The target was the bifunctional PLP-dependent enzyme with beta-cystathionase and maltose regulon repressor activities, from the Terrabacteria group.

Target sequence: MPEGTYMIFLDCTEYCQQTGKNLDEVLKAGWNVGVGWQDGRKFKGSCHIRMNLAVPFSRIQEACDRLEKYVFVK

Starting minibinder, 82 residues: PRLSRRDLRRLLRLVTGRDDFSDAKIDRYLALIHRAQERGNYPSPSPAQRAAFAPGAPEPVIFYVDNEPPPPDAEVLDAPSQ

Modelled complex:
Amino acid sequence: MPEGTYMIFLDCTEYCQQTGKNLDEVLKAGWNVGVGWQDGRKFKGSCHIRMNLAVPFSRIQEACDRLEKYVFVK
Amino acid sequence: PRLSRRDLRRLLRLVTGRDDFSDAKIDRYLALIHRAQERGNYPSPSPAQRAAFAPGAPEPVIFYVDNEPPPPDAEVLDAPSQ
Repeated sequence: MPEGTYMIFLDCTEYCQQTGKNLDEVLKAGWNVGVGWQDGRKFKGSCHIRMNLAVPFSRIQEACDRLEKYVFVK
Repeated sequence: PRLSRRDLRRLLRLVTGRDDFSDAKIDRYLALIHRAQERGNYPSPSPAQRAAFAPGAPEPVIFYVDNEPPPPDAEVLDAPSQ
């Protein structure tokens, strides 16, 4: 496996369609709470987010808490 | 502790809205993540990467590696070029 394969490529289409938000808004919402993820459109995803998960487990856990609380609200 | 299947499924559910990923697919992602975590040296955000987060944002918990292009917001917030 290539060295960069710990990046995960996530399809955010369903969320964007359900909420009316575009990918730029979702990306910025993550950045606003310290979740630094990348625009997947540069990697040939139409509405995808690319995340670096080469971080400690506790940081991934905190990221999920922030995303659930502030970004992917229902 | 290492990222569990439950933790990865939580992240996938939050971002994609789906929870129907097979165990085989989850295990494939976990293997990649666990291998990266075994290296043990987790980089801190560079000054350029830190500048990509909004002013006043909480301490970064996820970020791209230094050798990758900055996110679109970094270009708006005085991109890594300076």

All structures and effects on binding were computed rather than measured.

## Candidate 1: F53L/V61P

F53L/V61P was strongly disfavored by the calculation, relative to the starting design. In a binder loop, Phe53 had covered target Trp31 and Gly34 through Gly36, whereas leucine reached only Trp31. Binder Val61 had hydrogen-bonded to the backbone of target Gly34 and rested against Arg59, Glu62, Ala63 and Arg66. Proline, which has no amide hydrogen, merely touched Gly34, and the binder shifted. Either mutation could have been responsible.

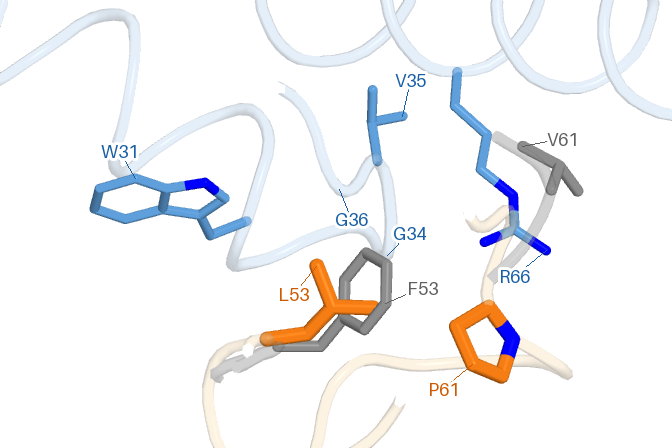
V61P and F53L near target Trp31, Gly34 and Arg66, with the old binder laid onto the new pose, old side chains gray, new ones orange and target residues blue. Here and below, any dashes link polar atoms that lie close in one sampled model; some don't hold up in repeat predictions, and the text doesn't count them.

## Candidate 2: Q37I/V65I

With Q37I/V65I, the design was far less likely to bind, by the model. Gln37, in binder helix 2, had hydrogen-bonded to the backbone of target Val55, while binder loop residue Val65 lay against target Tyr6. The variant could not be placed reliably. An isoleucine side chain cannot form that hydrogen bond, a plausible cause, although V65I may also have contributed.

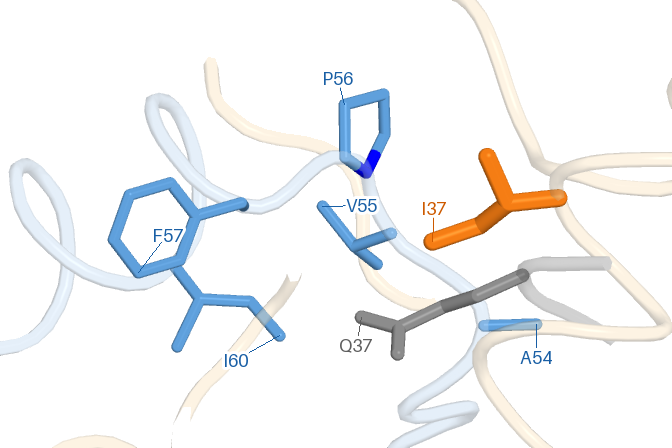
Q37I beside target Ala54, Val55 and Pro56.

## Candidate 3: L14N

L14N was predicted to destabilize the complex severely. Leu14, in binder helix 1, had nestled against target Cys64, Glu68 and Phe72, and with asparagine no dependable binding arrangement emerged. The two side chains are similar in size, so the likely problem was polarity: an amide is costly to remove from water unless it finds hydrogen-bond partners.

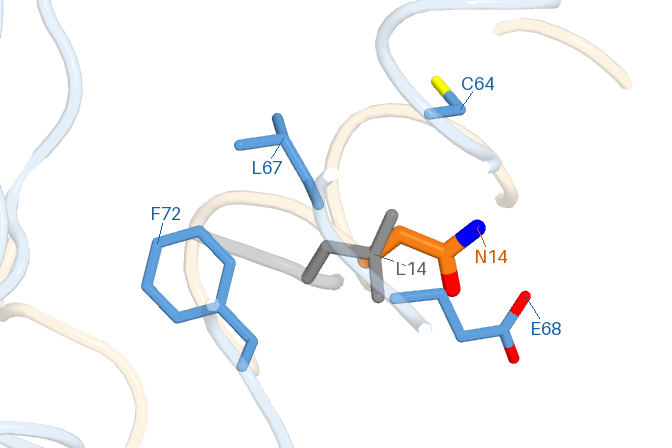
L14N laid onto the earlier design's pose, with target Cys64, Leu67, Glu68 and Phe72.

## Candidate 4: L11A

After L11A, predicted affinity decreased sharply. Leu11, also in binder helix 1, had contacted a nonpolar patch formed by target Met51, Leu53 and Cys64. The variant's position on the target was uncertain, but alanine's methyl group was probably too short to fill the space that leucine had occupied.

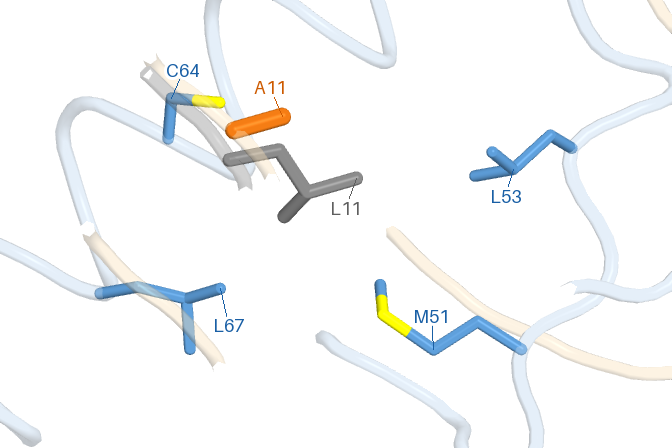
L11A superimposed on the earlier design's pose, near target Met51, Leu53 and Cys64.

## Candidate 5: L3F

L3F left predicted affinity about the same and was not kept. Like leucine, phenylalanine in the binder's N-terminal loop met target Phe57 and Ile60. The binder shifted, bringing its Leu32 onto target Tyr6, while its Leu77 replaced its Tyr29 against target Ile8. The larger ring apparently offered no net advantage.

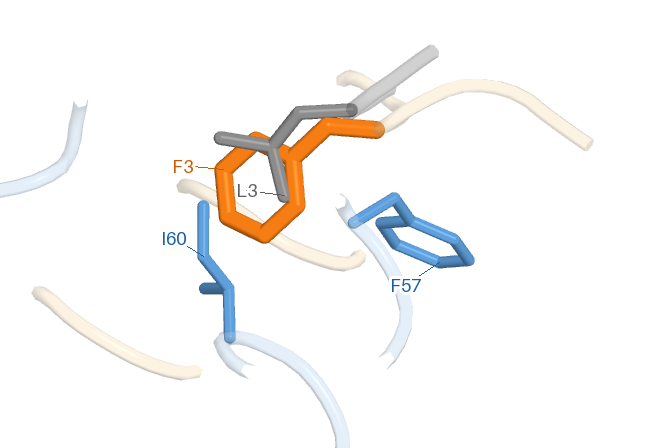
L3F next to target Phe57 and Ile60.

## Candidate 6: F63S

F63S was favored by the calculation and entered the working design. Binder loop residue Phe63 had engaged target Gly36 and Asn52 through its backbone, and serine retained the Asn52 hydrogen bond. Binder Leu32 and Ile33 now met target Tyr6, and binder Arg39 reached target Gly4, while binder Leu14 and Ala36 left target Phe72 and Tyr6, respectively. The ring seemed dispensable, and removing it may have let the binder settle better.

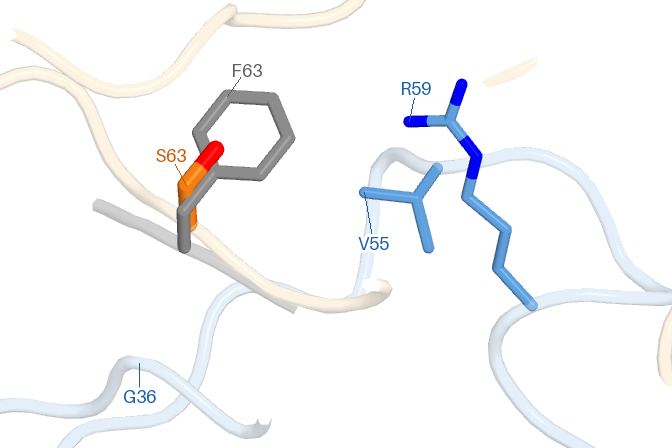
F63S with target Gly36, Val55 and Arg59.

## Candidate 7: P70I

The calculation neither favored nor disfavored P70I, so proline stayed. Both residues at this binder loop position leaned on target Phe43, although binder Ile33 lost touch with target Tyr6 in the variant. Either nonpolar side chain seemed adequate here.

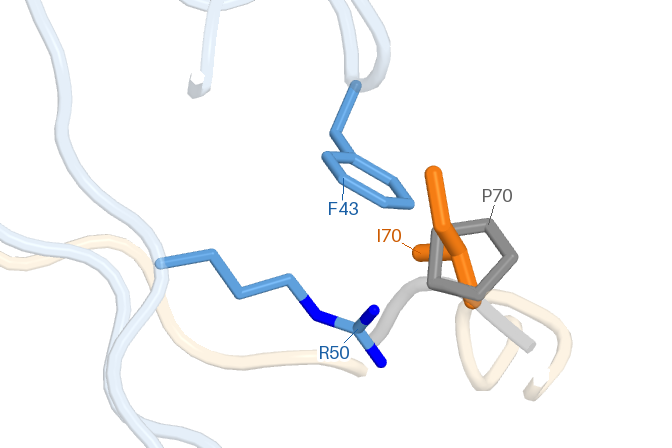
P70I near target Phe43 and Arg50.

## Candidate 8: L14M/I62S

L14M/I62S was predicted to destabilize the complex. Binder Met14 kept leucine's partners and added target Leu67 and Phe72. Binder loop residue Ile62 had fitted against target Val35, Met51 and Ala63, with backbone hydrogen bonds to Gly34 and Gly36, but serine held only the Val35 contact. Neighboring binder Ser63 also lost its bond to target Asn52. These losses suggested I62S as the cause, though it was not tested alone.

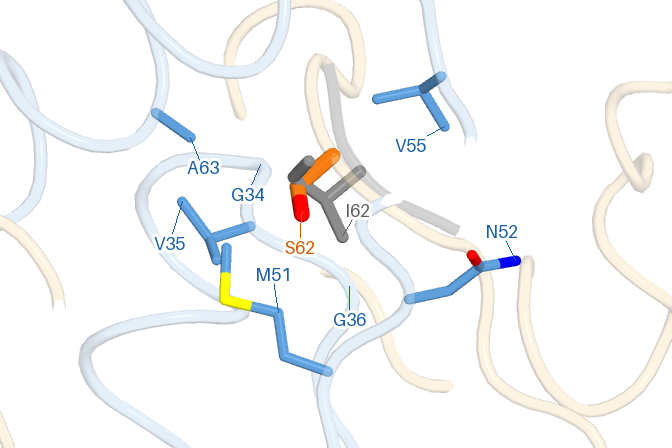
I62S among target Gly34, Val35, Gly36, Met51 and Ala63.

## Candidate 9: A52R/L77F

With A52R/L77F, predicted affinity increased, and both mutations were carried forward. Arg52, in binder helix 3, lay on target Trp31 as alanine had. In the binder's C-terminal loop, Leu77 had touched only target Ile8; phenylalanine added Leu10 and backbone hydrogen bonds with Phe9 and Asp11. The ring may have seated the tail along this target strand, but the gain could not be assigned to either mutation alone.

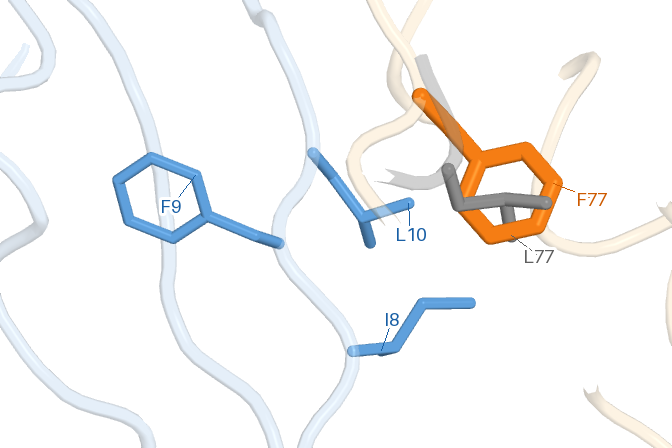
L77F alongside target Ile8, Phe9 and Leu10.

## Candidate 10: L3M

The L3M variant was about as likely to bind as the working design, by the model, and was set aside. Methionine preserved the contacts with target Phe57 and Ile60, while binder Pro1 slipped off Phe57. Together with L3F, this suggested that the position accepted large hydrophobic residues of various shapes.

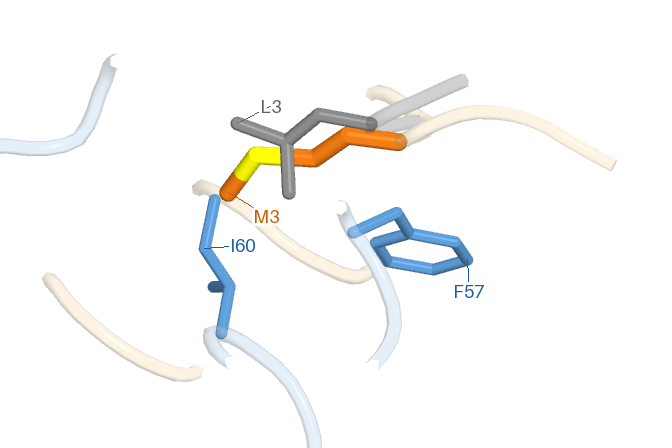
L3M beside target Phe57 and Ile60.

## Candidate 11: Y29A

Y29A was predicted to stabilize the complex and joined the working design. Tyr29, in binder helix 2, had hydrogen-bonded to the backbone of target Tyr6 and pressed against Tyr6, Met7, Ile8 and Leu53. Alanine only grazed Tyr6. However, binder Leu32 regained target Tyr6, and binder Glu68 moved from target Gly4 to a hydrogen bond with Thr5. Despite its contacts, the bulky tyrosine may have crowded this stretch of the target.

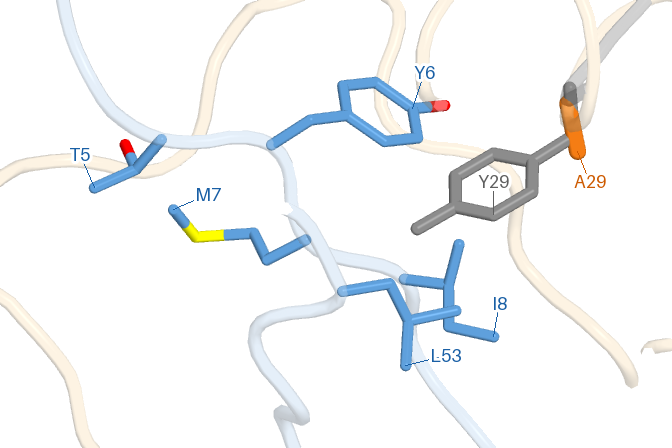
Y29A with target Thr5, Tyr6, Met7, Ile8 and Leu53.

## Candidate 12: A54G/Y64E

A54G/Y64E made the design less likely to bind, by the model. Binder loop residue Ala54 had touched target Asn32, whereas glycine found no lasting partner. Further along, binder Tyr64 had spanned target Trp31, Gly36 and Gln38, and glutamate kept only Gln38. Binder Glu68 also let go of target Thr5. Added flexibility, lost aromatic packing or both could have accounted for the result.

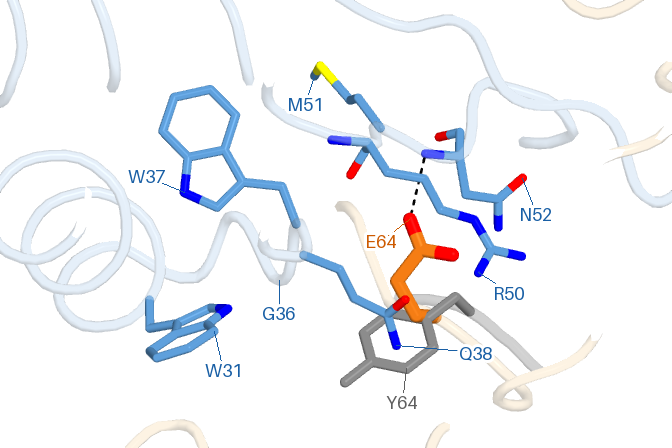
Y64E near target Trp31, Gly36 and Gln38.

## Candidate 13: V15F

V15F was heavily disfavored by the calculation. Val15, in binder helix 1, had contacted target Leu10, Cys12 and Phe72. Phenylalanine kept these and extended to Trp37, Ile49, Met51 and Leu67, while binder Thr16 and Glu68 parted from target Leu10 and Thr5, respectively. The contacts alone did not explain so large a penalty. Possibly the ring was too big for the pocket, and its new neighbors reflected crowding.

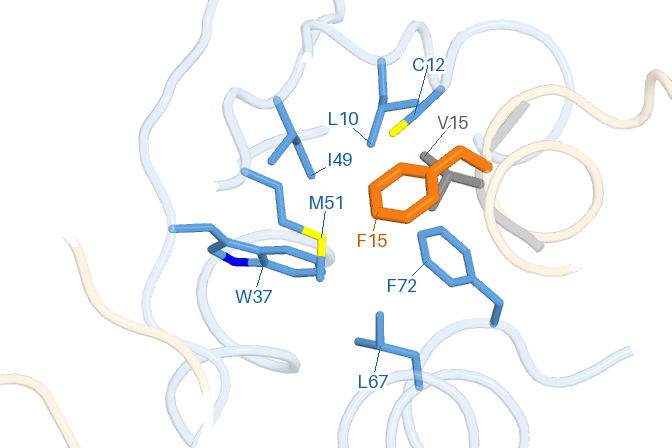
V15F among target Leu10, Cys12, Trp37, Ile49, Met51, Leu67 and Phe72.

## Candidate 14: A36P/P60Q

For A36P/P60Q, predicted affinity decreased greatly. In binder helix 2, Pro36 kept alanine's contact with target Ala54 and added Tyr6, which binder Leu32 and Ile33 both lost. Binder loop position 60 only brushed the target before and after. Proline tends to disrupt helices but can usefully stiffen loops, so either mutation might have disturbed the binder's own shape.

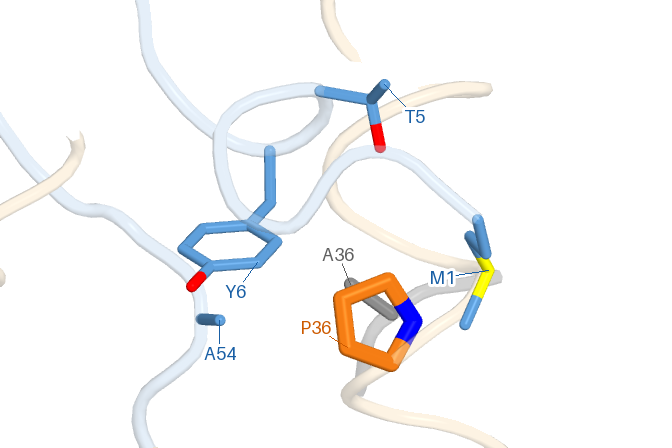
A36P beside target Thr5, Tyr6 and Ala54.

## Candidate 15: L14I/E59Y

L14I/E59Y had little effect on predicted affinity and was not adopted. Binder Ile14 retained target Cys64 and Glu68 and added Leu67 and Phe72, while binder Val15 lost target Cys12. Binder loop residue 59 hydrogen-bonded to target Arg66 through its backbone, whether glutamate or tyrosine. Each mutation appeared to preserve what its position supplied, although opposing effects could have canceled.

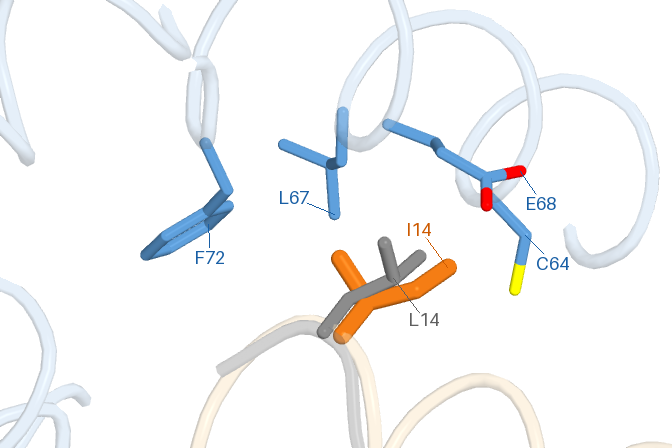
L14I with target Cys64, Leu67, Glu68 and Phe72.

## Candidate 16: E68L

E68L was predicted neither to stabilize nor to destabilize the complex, and glutamate remained. At this binder loop position, leucine gave up the hydrogen bond to target Thr5 but still touched it, reached Pro2 and kept a backbone bond to Arg50. Binder Asn41 gained a hydrogen bond to target Glu3. The gains and the loss seemed to balance.

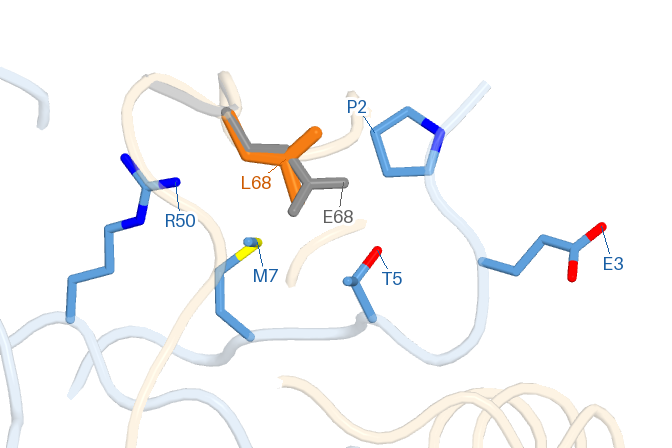
E68L near target Pro2, Glu3, Thr5 and Arg50.

## Candidate 17: V61I/F77L

With V61I/F77L, the design became much less likely to bind, by the model. Binder Ile61 kept all of valine's partners. Returning binder position 77 to leucine left only target Ile8, sacrificing Leu10 and the backbone bonds with Phe9 and Asp11. Binder Pro70 also withdrew from target Met7 and Phe9. A loosened tail was the likelier explanation, consistent with candidate 9, though strain from the larger Ile61 was not excluded.

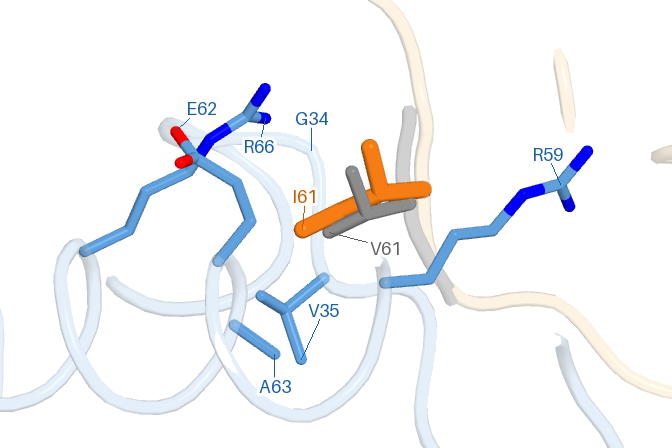
V61I with target Gly34, Arg59, Glu62, Ala63 and Arg66.

## Candidate 18: D78A

D78A was disfavored by the calculation. In the binder's tail, Asp78 had sat near the similarly charged target Asp11 while hydrogen-bonding to target His48. Alanine simply touched Asp11. Binder Pro70 and Ala79 also lost their packing with target Met7 and Asp11, and binder Glu75 its backbone bond to target Tyr6. The His48 bond and the tail's positioning probably outweighed any relief from repulsion.

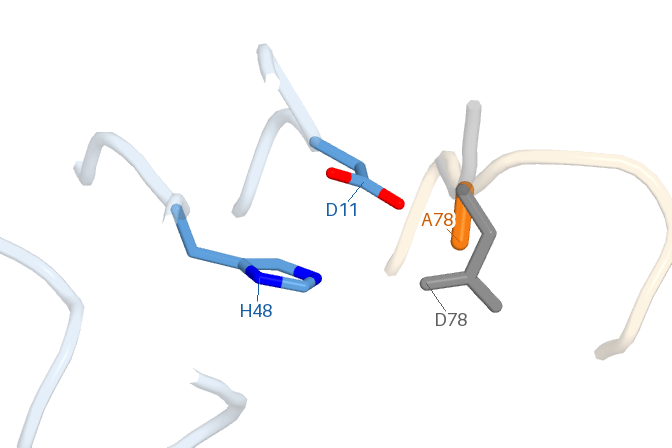
D78A beside target Asp11 and His48.

## The final design and the target's preferences

The best design overall was candidate 11, which carried Y29A/A52R/F63S/L77F and was strongly favored by the calculation over the start, with a confidently predicted interface.

Final sequence: PRLSRRDLRRLLRLVTGRDDFSDAKIDRALALIHRAQERGNYPSPSPAQRARFAPGAPEPVISYVDNEPPPPDAEVFDAPSQ

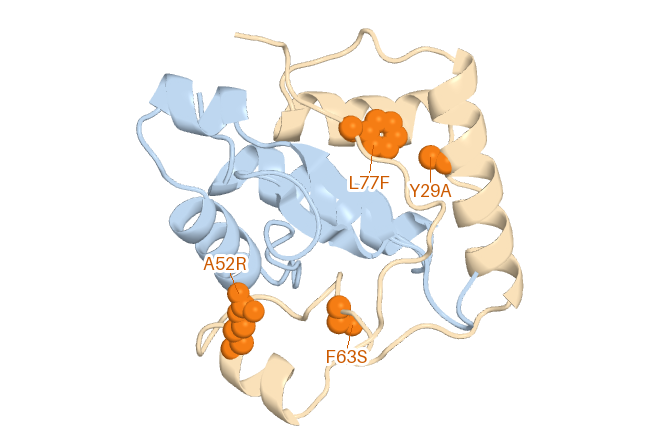
The whole final complex, with the target pale blue, the binder pale orange and side chains that differ from the start as orange spheres.

The predictions favored well-sized hydrophobic residues on binder helix 1: leucine at 11 against target Met51, Leu53 and Cys64, leucine or perhaps isoleucine at 14, and compact valine at 15 against target Leu10, Cys12 and Phe72. Binder position 3 accepted leucine, methionine or phenylalanine against target Phe57 and Ile60.

They also favored loops that combined packing with backbone hydrogen bonds, as binder Val61 and Ile62 did along target Gly34 to Gly36, and binder Phe77 along target Ile8 to Asp11. Aromatic binder residues at 53 and 64 covered target Trp31, and binder Gln37 bonded to target Val55, although the evidence for all these positions came from paired mutations. Single mutations supported small residues at binder positions 29 and 63, and aspartate at 78 facing target His48.

By the model, the changes to avoid were shrinking binder residue 11, making 14 polar, putting a ring at 15 and removing the carboxylate at 78. With less certainty, so were proline at 36 or 61 and serine at 62.